# Reshaping a minibinder against a muconolactone isomerase domain

A glutamate sat on one helix of the target site, about a turn from a nonpolar isoleucine and alanine, while another helix offered a mostly polar face. The target was a muconolactone isomerase domain-containing protein from Chitinophagaceae, possibly just one domain of it.

Target sequence: MAAYFFQIELPVFTTEMMAVVPEHRHNVNKLFSEGKLLSYSVSLNRDMIWCVINAEDEQVAMEQVIAFPLYPFFVDVTCTPLLFHNTLPSSLPGIFLN

Starting 90-residue minibinder: MSEERRAMRELVRLLIEAGSPESREEIRRAVERFRRGEISAFEAADDIIDALIPIVRRLFREEGLPTNSDEYFGVLRALVKYVRAEAAAQ

Predicted structure:
Amino acid sequence: MAAYFFQIELPVFTTEMMAVVPEHRHNVNKLFSEGKLLSYSVSLNRDMIWCVINAEDEQVAMEQVIAFPLYPFFVDVTCTPLLFHNTLPSSLPGIFLN
Amino acid sequence: MSEERRAMRELVRLLIEAGSPESREEIRRAVERFRRGEISAFEAADDIIDALIPIVRRLFREEGLPTNSDEYFGVLRALVKYVRAEAAAQ
């Protein structure tokens, strides 16, 4: 298993793309729950997606990107293998999140 | 129904038959949950695609074909497009 950083360019956001967003968000949440997605970020103007995929190799990581509901709209996709990917924990036991 | 759509429907049928019992069960369960109203057609499509991609990968490997080629990713793109289009038609 290794981490693969993807930079994804989107076109100007359309009504057609908006119709797909609920399904896309569900897919993203599913990938997080399966440990296949390590991070997911969208630029403020929605023209870029940056994500880190946990996969056995780059080809399997690319399979996940191709399976994204929004993939048909992606203008450009680049993949950079990572030596490591570190983030601050975003969730703590509920007793500590006040 | 277009000739392309019929060819893709037949391809998906053959892929499912070539799948492991586990992959076939995952697909059956996704369809059943959709029919019961537990998940949307698009949620079922996600599960079906997840089950189908490993089957395509295995078949390419068994034939000695690379899984980092334009041909391989082209097949995956066509498969994903077909399954999602069928979900949208529900």

No affinity was measured: every structure and outcome here is a prediction.

At the start, binder helix 3 ran from target E23 and H26, past K30, to that glutamate, E63. Helix 4 lay over the target stretch from Q59 to Y71. Each trial was made on the best design so far, the template, and compared with it.

## Trial 1: D50M and R61K

Computed binding went down sharply. On binder helix 3, D50 had formed a salt bridge with target K30, while R61 only grazed target D57. The variant had no reliable pose. Methionine may have suited the polar surroundings of position 50 poorly, but the substitutions were not separated.

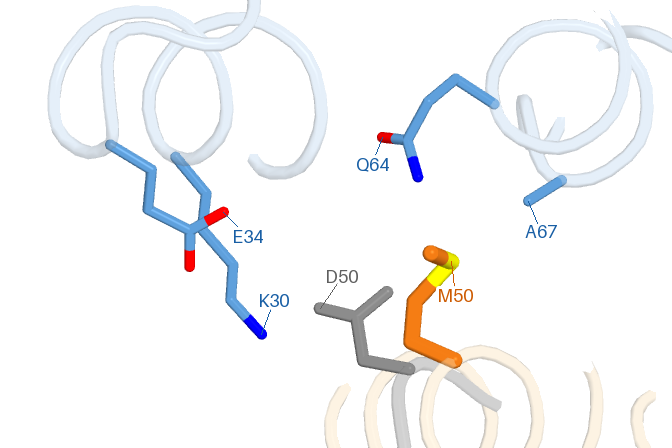
D50M beside target K30, E34, Q64 and A67, with the old side chain gray, the new one orange and target residues blue. Each close-up shows one of several predicted models, with close polar atoms joined by dashes; the discussion ignores those that don't recur across predictions.

## Trial 2: E43R and Y72M

This pair also sent computed binding far down. Binder E43 had rested against target H26, and Y72 on helix 4 had hydrogen-bonded to target E63. Methionine cannot replace that hydroxyl, a plausible cost, although the new complex was too uncertain to read.

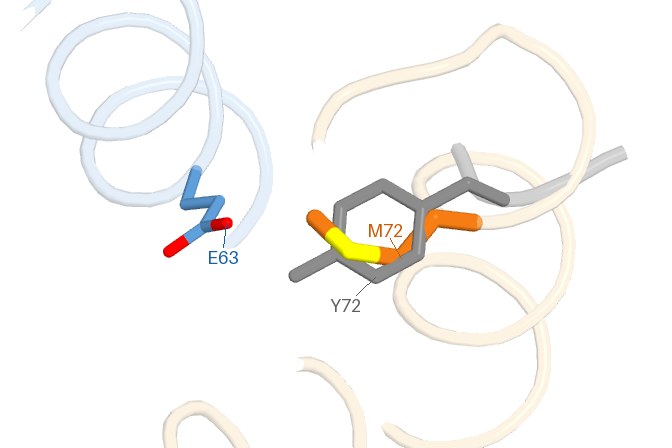
Y72M near target E63, with the variant laid onto the template's pose.

## Trial 3: F42Q, D46T, D50K and E63R

Computed binding went up greatly, and these helix 3 substitutions entered the template. Q42 lay against target E23 as F42 had. D46 had only brushed target H26 and N27, whereas T46 hydrogen-bonded to E23. K50 gave up the salt bridge to target K30, but hydrogen-bonded to N27, touched A67 and removed a negative charge from beside E34. Binder position 63 made no lasting contact either way.

Elsewhere, binder I49 took over from V80 against target A67, L76 left target E63, and binder E43 drew close to target E23. Shedding acids near an acidic surface probably helped, though no single substitution could be credited.

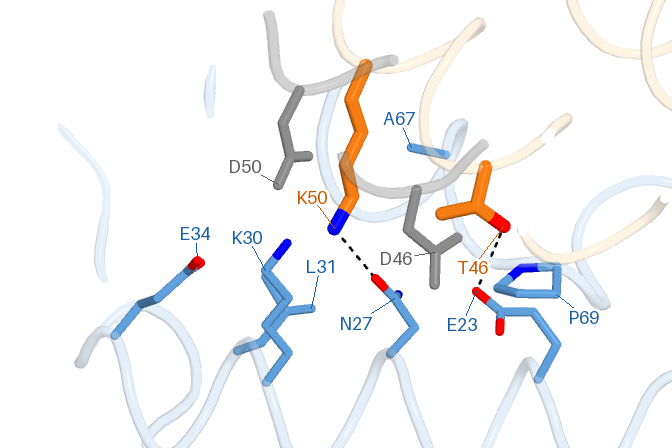
D50K and D46T among target E23, N27, K30, E34 and A67.

## Trial 4: L14R and A18S

Computed binding went up, and both were carried forward. These helix 1 positions had no steady contact with the target before or after, so the contacts did not explain the gain.

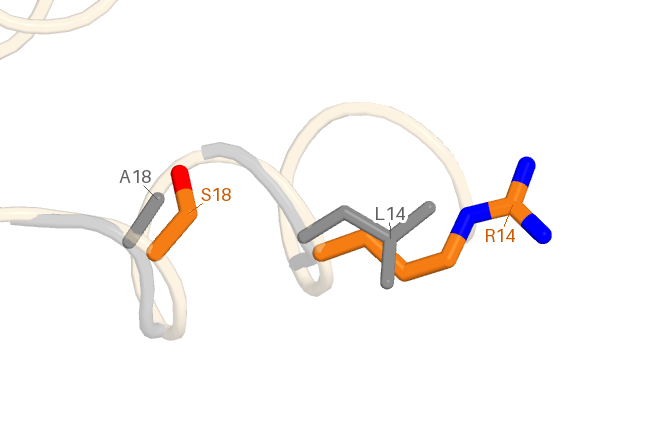
L14R and A18S, with no target residue near enough to draw.

## Trial 5: E43I

Isoleucine brought computed binding down. It still lay against target E23 and H26 and removed the like-charge pairing with E23, but it lost the glutamate's hydrogen bond to H26. This polar patch may have been a poor home for a hydrophobic side chain.

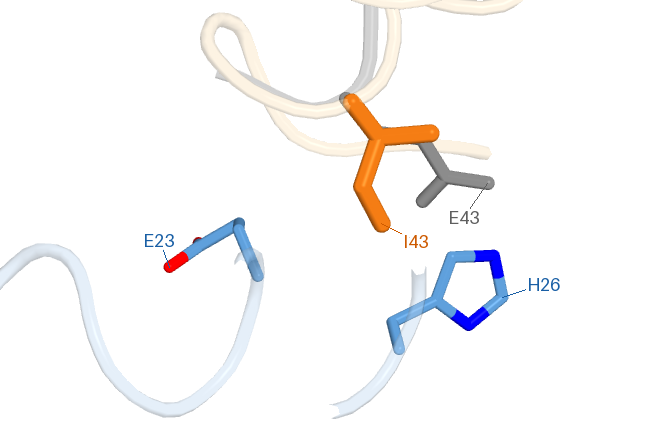
E43I beside target E23 and H26.

## Trial 6: R77N

Computed binding held about level, and the template kept R77. On helix 4, the arginine had both leaned on and hydrogen-bonded to target Y71. Asparagine preserved just the hydrogen bond, suggesting that arginine's length and charge added little.

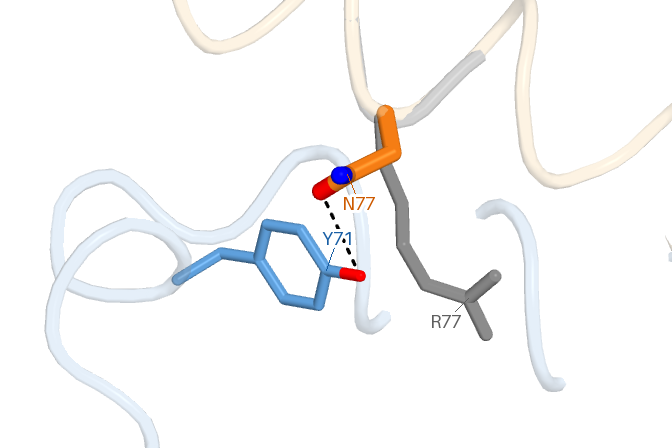
R77N beside target Y71.

## Trial 7: T67E and V80N

With these substitutions, computed binding went down. Binder loop residue T67 had hydrogen-bonded to target Q59, which the glutamate scarcely reached. On helix 4, N80 traded valine's packing against target I66 for hydrogen bonds to the I66 and F68 backbone and contact with P72.

Binder R77 also gained backbone hydrogen bonds and I53 reached target I66, while F73 left target Q59 and R84 left target P72. The new polar bonds may not have repaid the cost of shedding water, but either substitution could have been responsible.

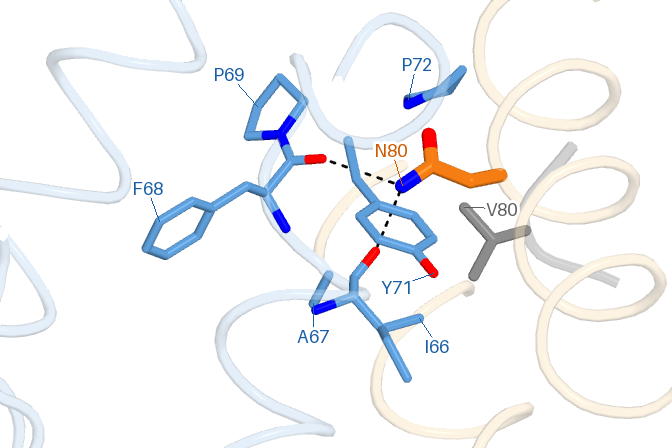
V80N near target I66, F68 and P72.

## Trial 8: V80R

Computed binding dropped steeply. Valine had sat against the nonpolar target I66, and with arginine no dependable pose emerged. A long, charged side chain probably could not fit there.

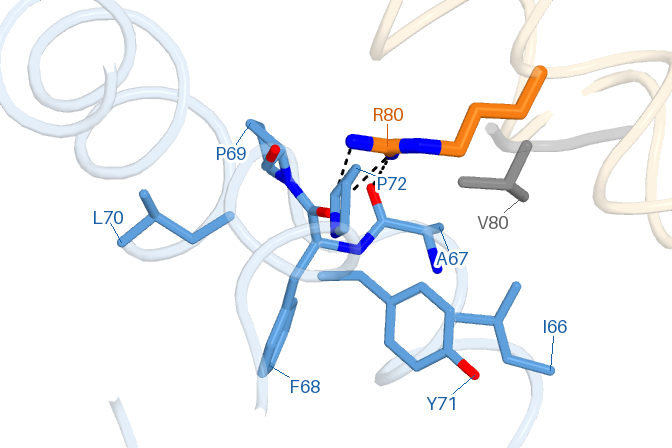
V80R against target I66, A67, P69, Y71 and P72.

## Trial 9: E43K, R57M, Y72N and R84D

Computed binding went far down. Binder R57 had held target E63 by a salt bridge, alongside the hydrogen bond from Y72. R84 on helix 4 had bonded to the backbone of target A67 and covered P69 and P72, while E43 had met target E23 and H26. The variant could not be placed with confidence, perhaps because polar contacts all along the interface were disturbed together.

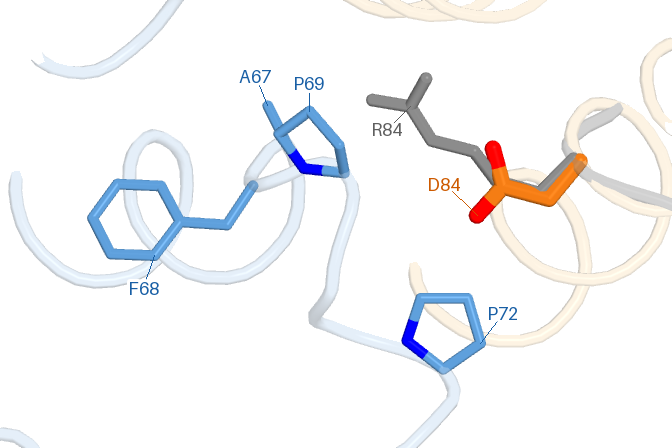
R84D near target A67, F68, P69 and P72, overlaid on the template's pose.

## Trial 10: R61E

Computed binding went up, and E61 joined the template. On helix 3, R61 had only skimmed target Q59, and the glutamate made no steady contact. Binder E43 even lost its hydrogen bond to target H26, so that bond appeared dispensable. The contacts left the improvement unexplained.

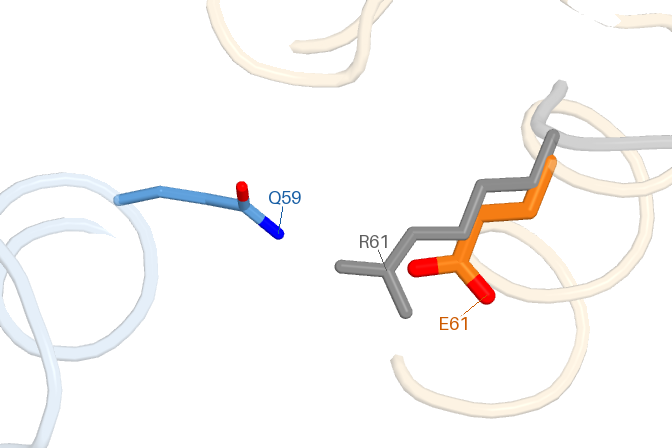
R61E near target Q59.

## Trial 11: K50E, I53M, R77I and R84D

A large fall in computed binding followed, with no trustworthy pose. Binder K50 had hydrogen-bonded to target N27, while I53 and R77 had lain against target E63 and Y71, respectively. Glutamate at 50 may have revived the repulsion from target E34, and aspartate at 84 could not donate arginine's hydrogen bond to the target backbone.

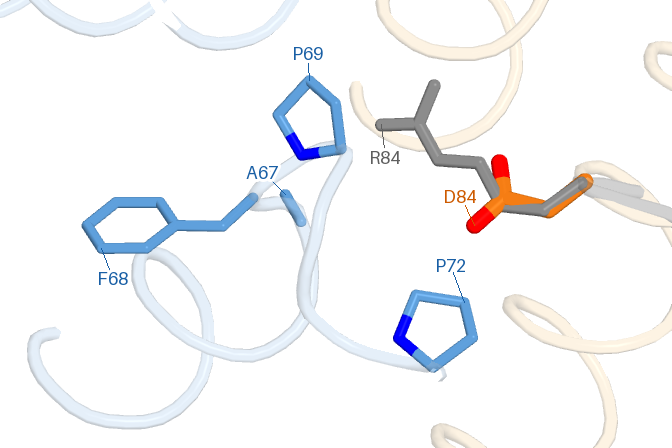
R84D superposed on the template's pose, beside target A67, F68, P69 and P72.

## Trial 12: E43S, F73L, R77N and R84Y

Computed binding went down heavily, and the binder's placement became uncertain. F73 on helix 4 had spanned target Q59, M62 and I66, a surface that leucine would cover less fully. Since R77N alone had been neutral on an earlier template, suspicion fell on F73L, the loss of R84's backbone bond, or the shorter side chain at 43.

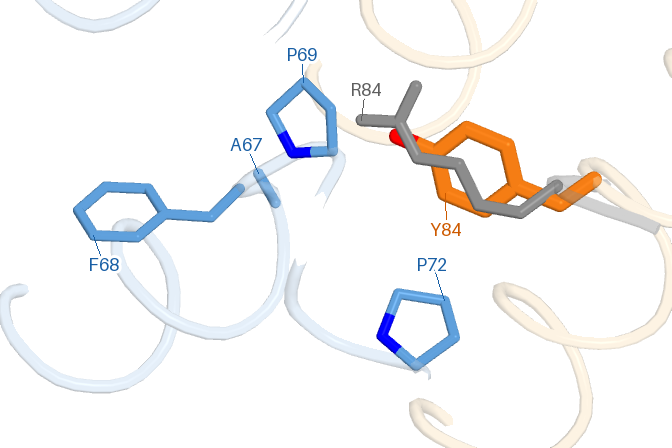
R84Y beside target A67, F68, P69 and P72.

## Trial 13: Y72I, F73L, R77K and R84W

These helix 4 substitutions drove computed binding far down. They removed the hydroxyl that had bonded to target E63, the ring over M62 and I66, and the arginines at Y71 and the A67 backbone. Without a credible pose, the losses could not be ranked.

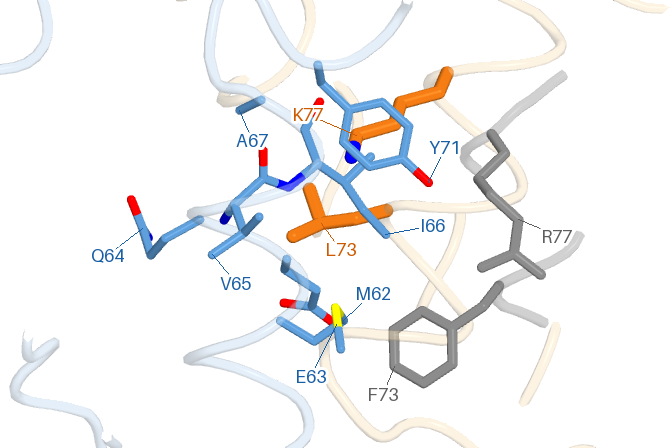
F73L and R77K laid onto the template's pose, near target M62, I66 and Y71.

## Trial 14: V80I

Computed binding went down sharply. Isoleucine is as nonpolar as the valine that had touched target I66 and only a methylene larger, yet no convincing complex remained. Together with V80R, this suggested a tight limit on size.

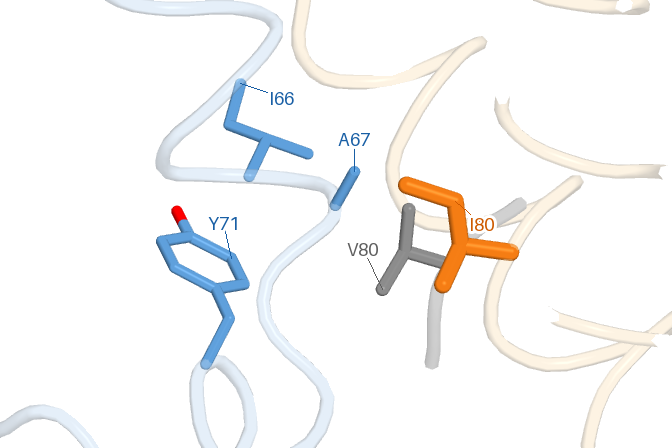
V80I beside target I66, A67 and Y71.

## Trial 15: I49L, K50I, I53Q and R57Q

Computed binding fell a long way, leaving the pose unresolved. Along binder helix 3, I49 had touched target A67, K50 had bonded to target N27, and I53 and R57 had met target E63. Isoleucine at 50 offered no side-chain hydrogen bond and glutamine at 57 no salt bridge, though altered packing may have mattered as much.

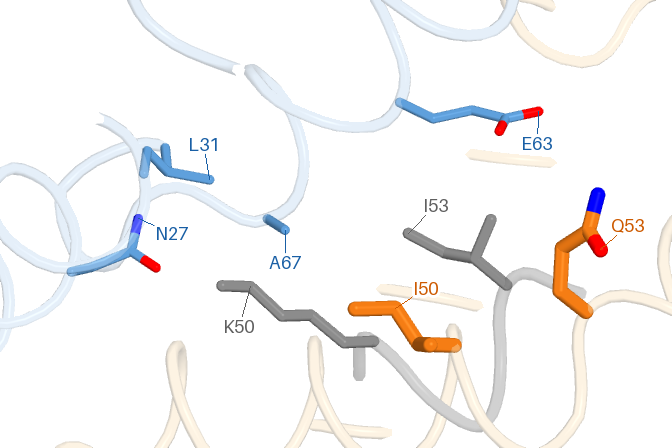
K50I and I53Q overlaid on the template's pose, with target N27, L31, E63 and A67.

## Trial 16: E43M and I49A

Here computed binding went down by a wide margin. M43 kept contact with target E23 and H26 and added P22, but A49 no longer reached target A67. Helix 3 gained other contacts, including a salt bridge from D47 to target K30, while L76 and V80 came away from target I66 and R84 from target P72. The binder seemed to have shifted toward the polar face at the expense of nonpolar packing.

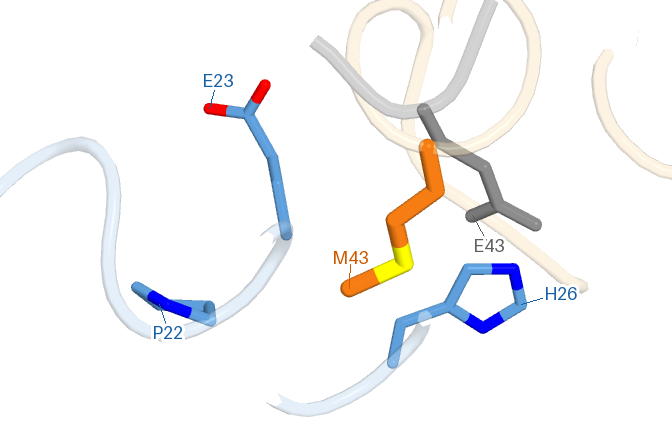
E43M beside target P22, E23 and H26.

## Trial 17: E43K, F73A, R77Q and R84I

Computed binding went far down, and no reliable pose was found. Alanine removed the ring that had covered target M62 and I66, and isoleucine could not replace R84's bond to the target A67 backbone. Both were likely costs, inseparable from the substitutions facing target H26 and Y71.

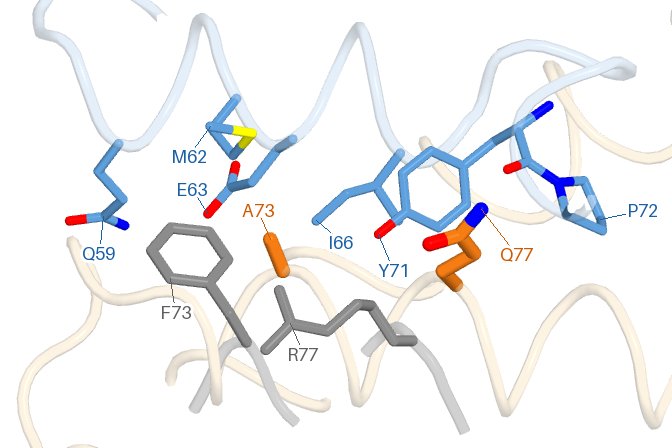
F73A and R77Q laid onto the template's pose, near target Q59, M62, I66 and Y71.

## The final design and what the target favored

The best design came from trial 10 and carried L14R, A18S, F42Q, D46T, D50K, R61E and E63R. Its computed binding stood far above the start, with a confidently predicted interface.

Final sequence: MSEERRAMRELVRRLIESGSPESREEIRRAVERFRRGEISAQEAATDIIKALIPIVRRLFEERGLPTNSDEYFGVLRALVKYVRAEAAAQ

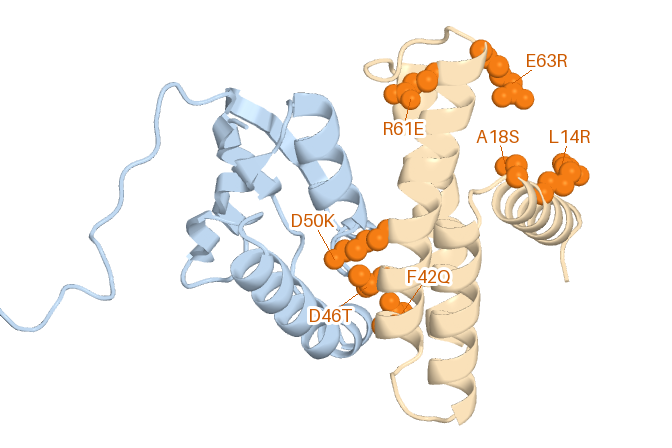
The final complex, with the target pale blue, the binder pale orange and side chains that differ from the start as orange spheres.

Toward the target's polar face, the predictions favored Q42 against target V20 and E23, T46 bonding to target E23, and K50 bonding to target N27, although these arrived as a group. Around target E63, they favored a positive R57 and the hydroxyl of Y72, with I53 packed alongside. The nonpolar patch was best matched by I49 on target A67, an aromatic F73 on target M62 and I66, and L76 and a small V80 also on I66. Binder R84 supplied a long hydrogen-bond donor for the target A67 backbone, while position 77 accepted arginine or asparagine beside target Y71.

The clearest things to avoid, according to the predictions, were enlarging V80 and placing isoleucine at 43. Replacing I49, I53, R57, Y72, F73 or R84 also went with large losses in computed binding, but always alongside other substitutions, so their individual importance remained an inference.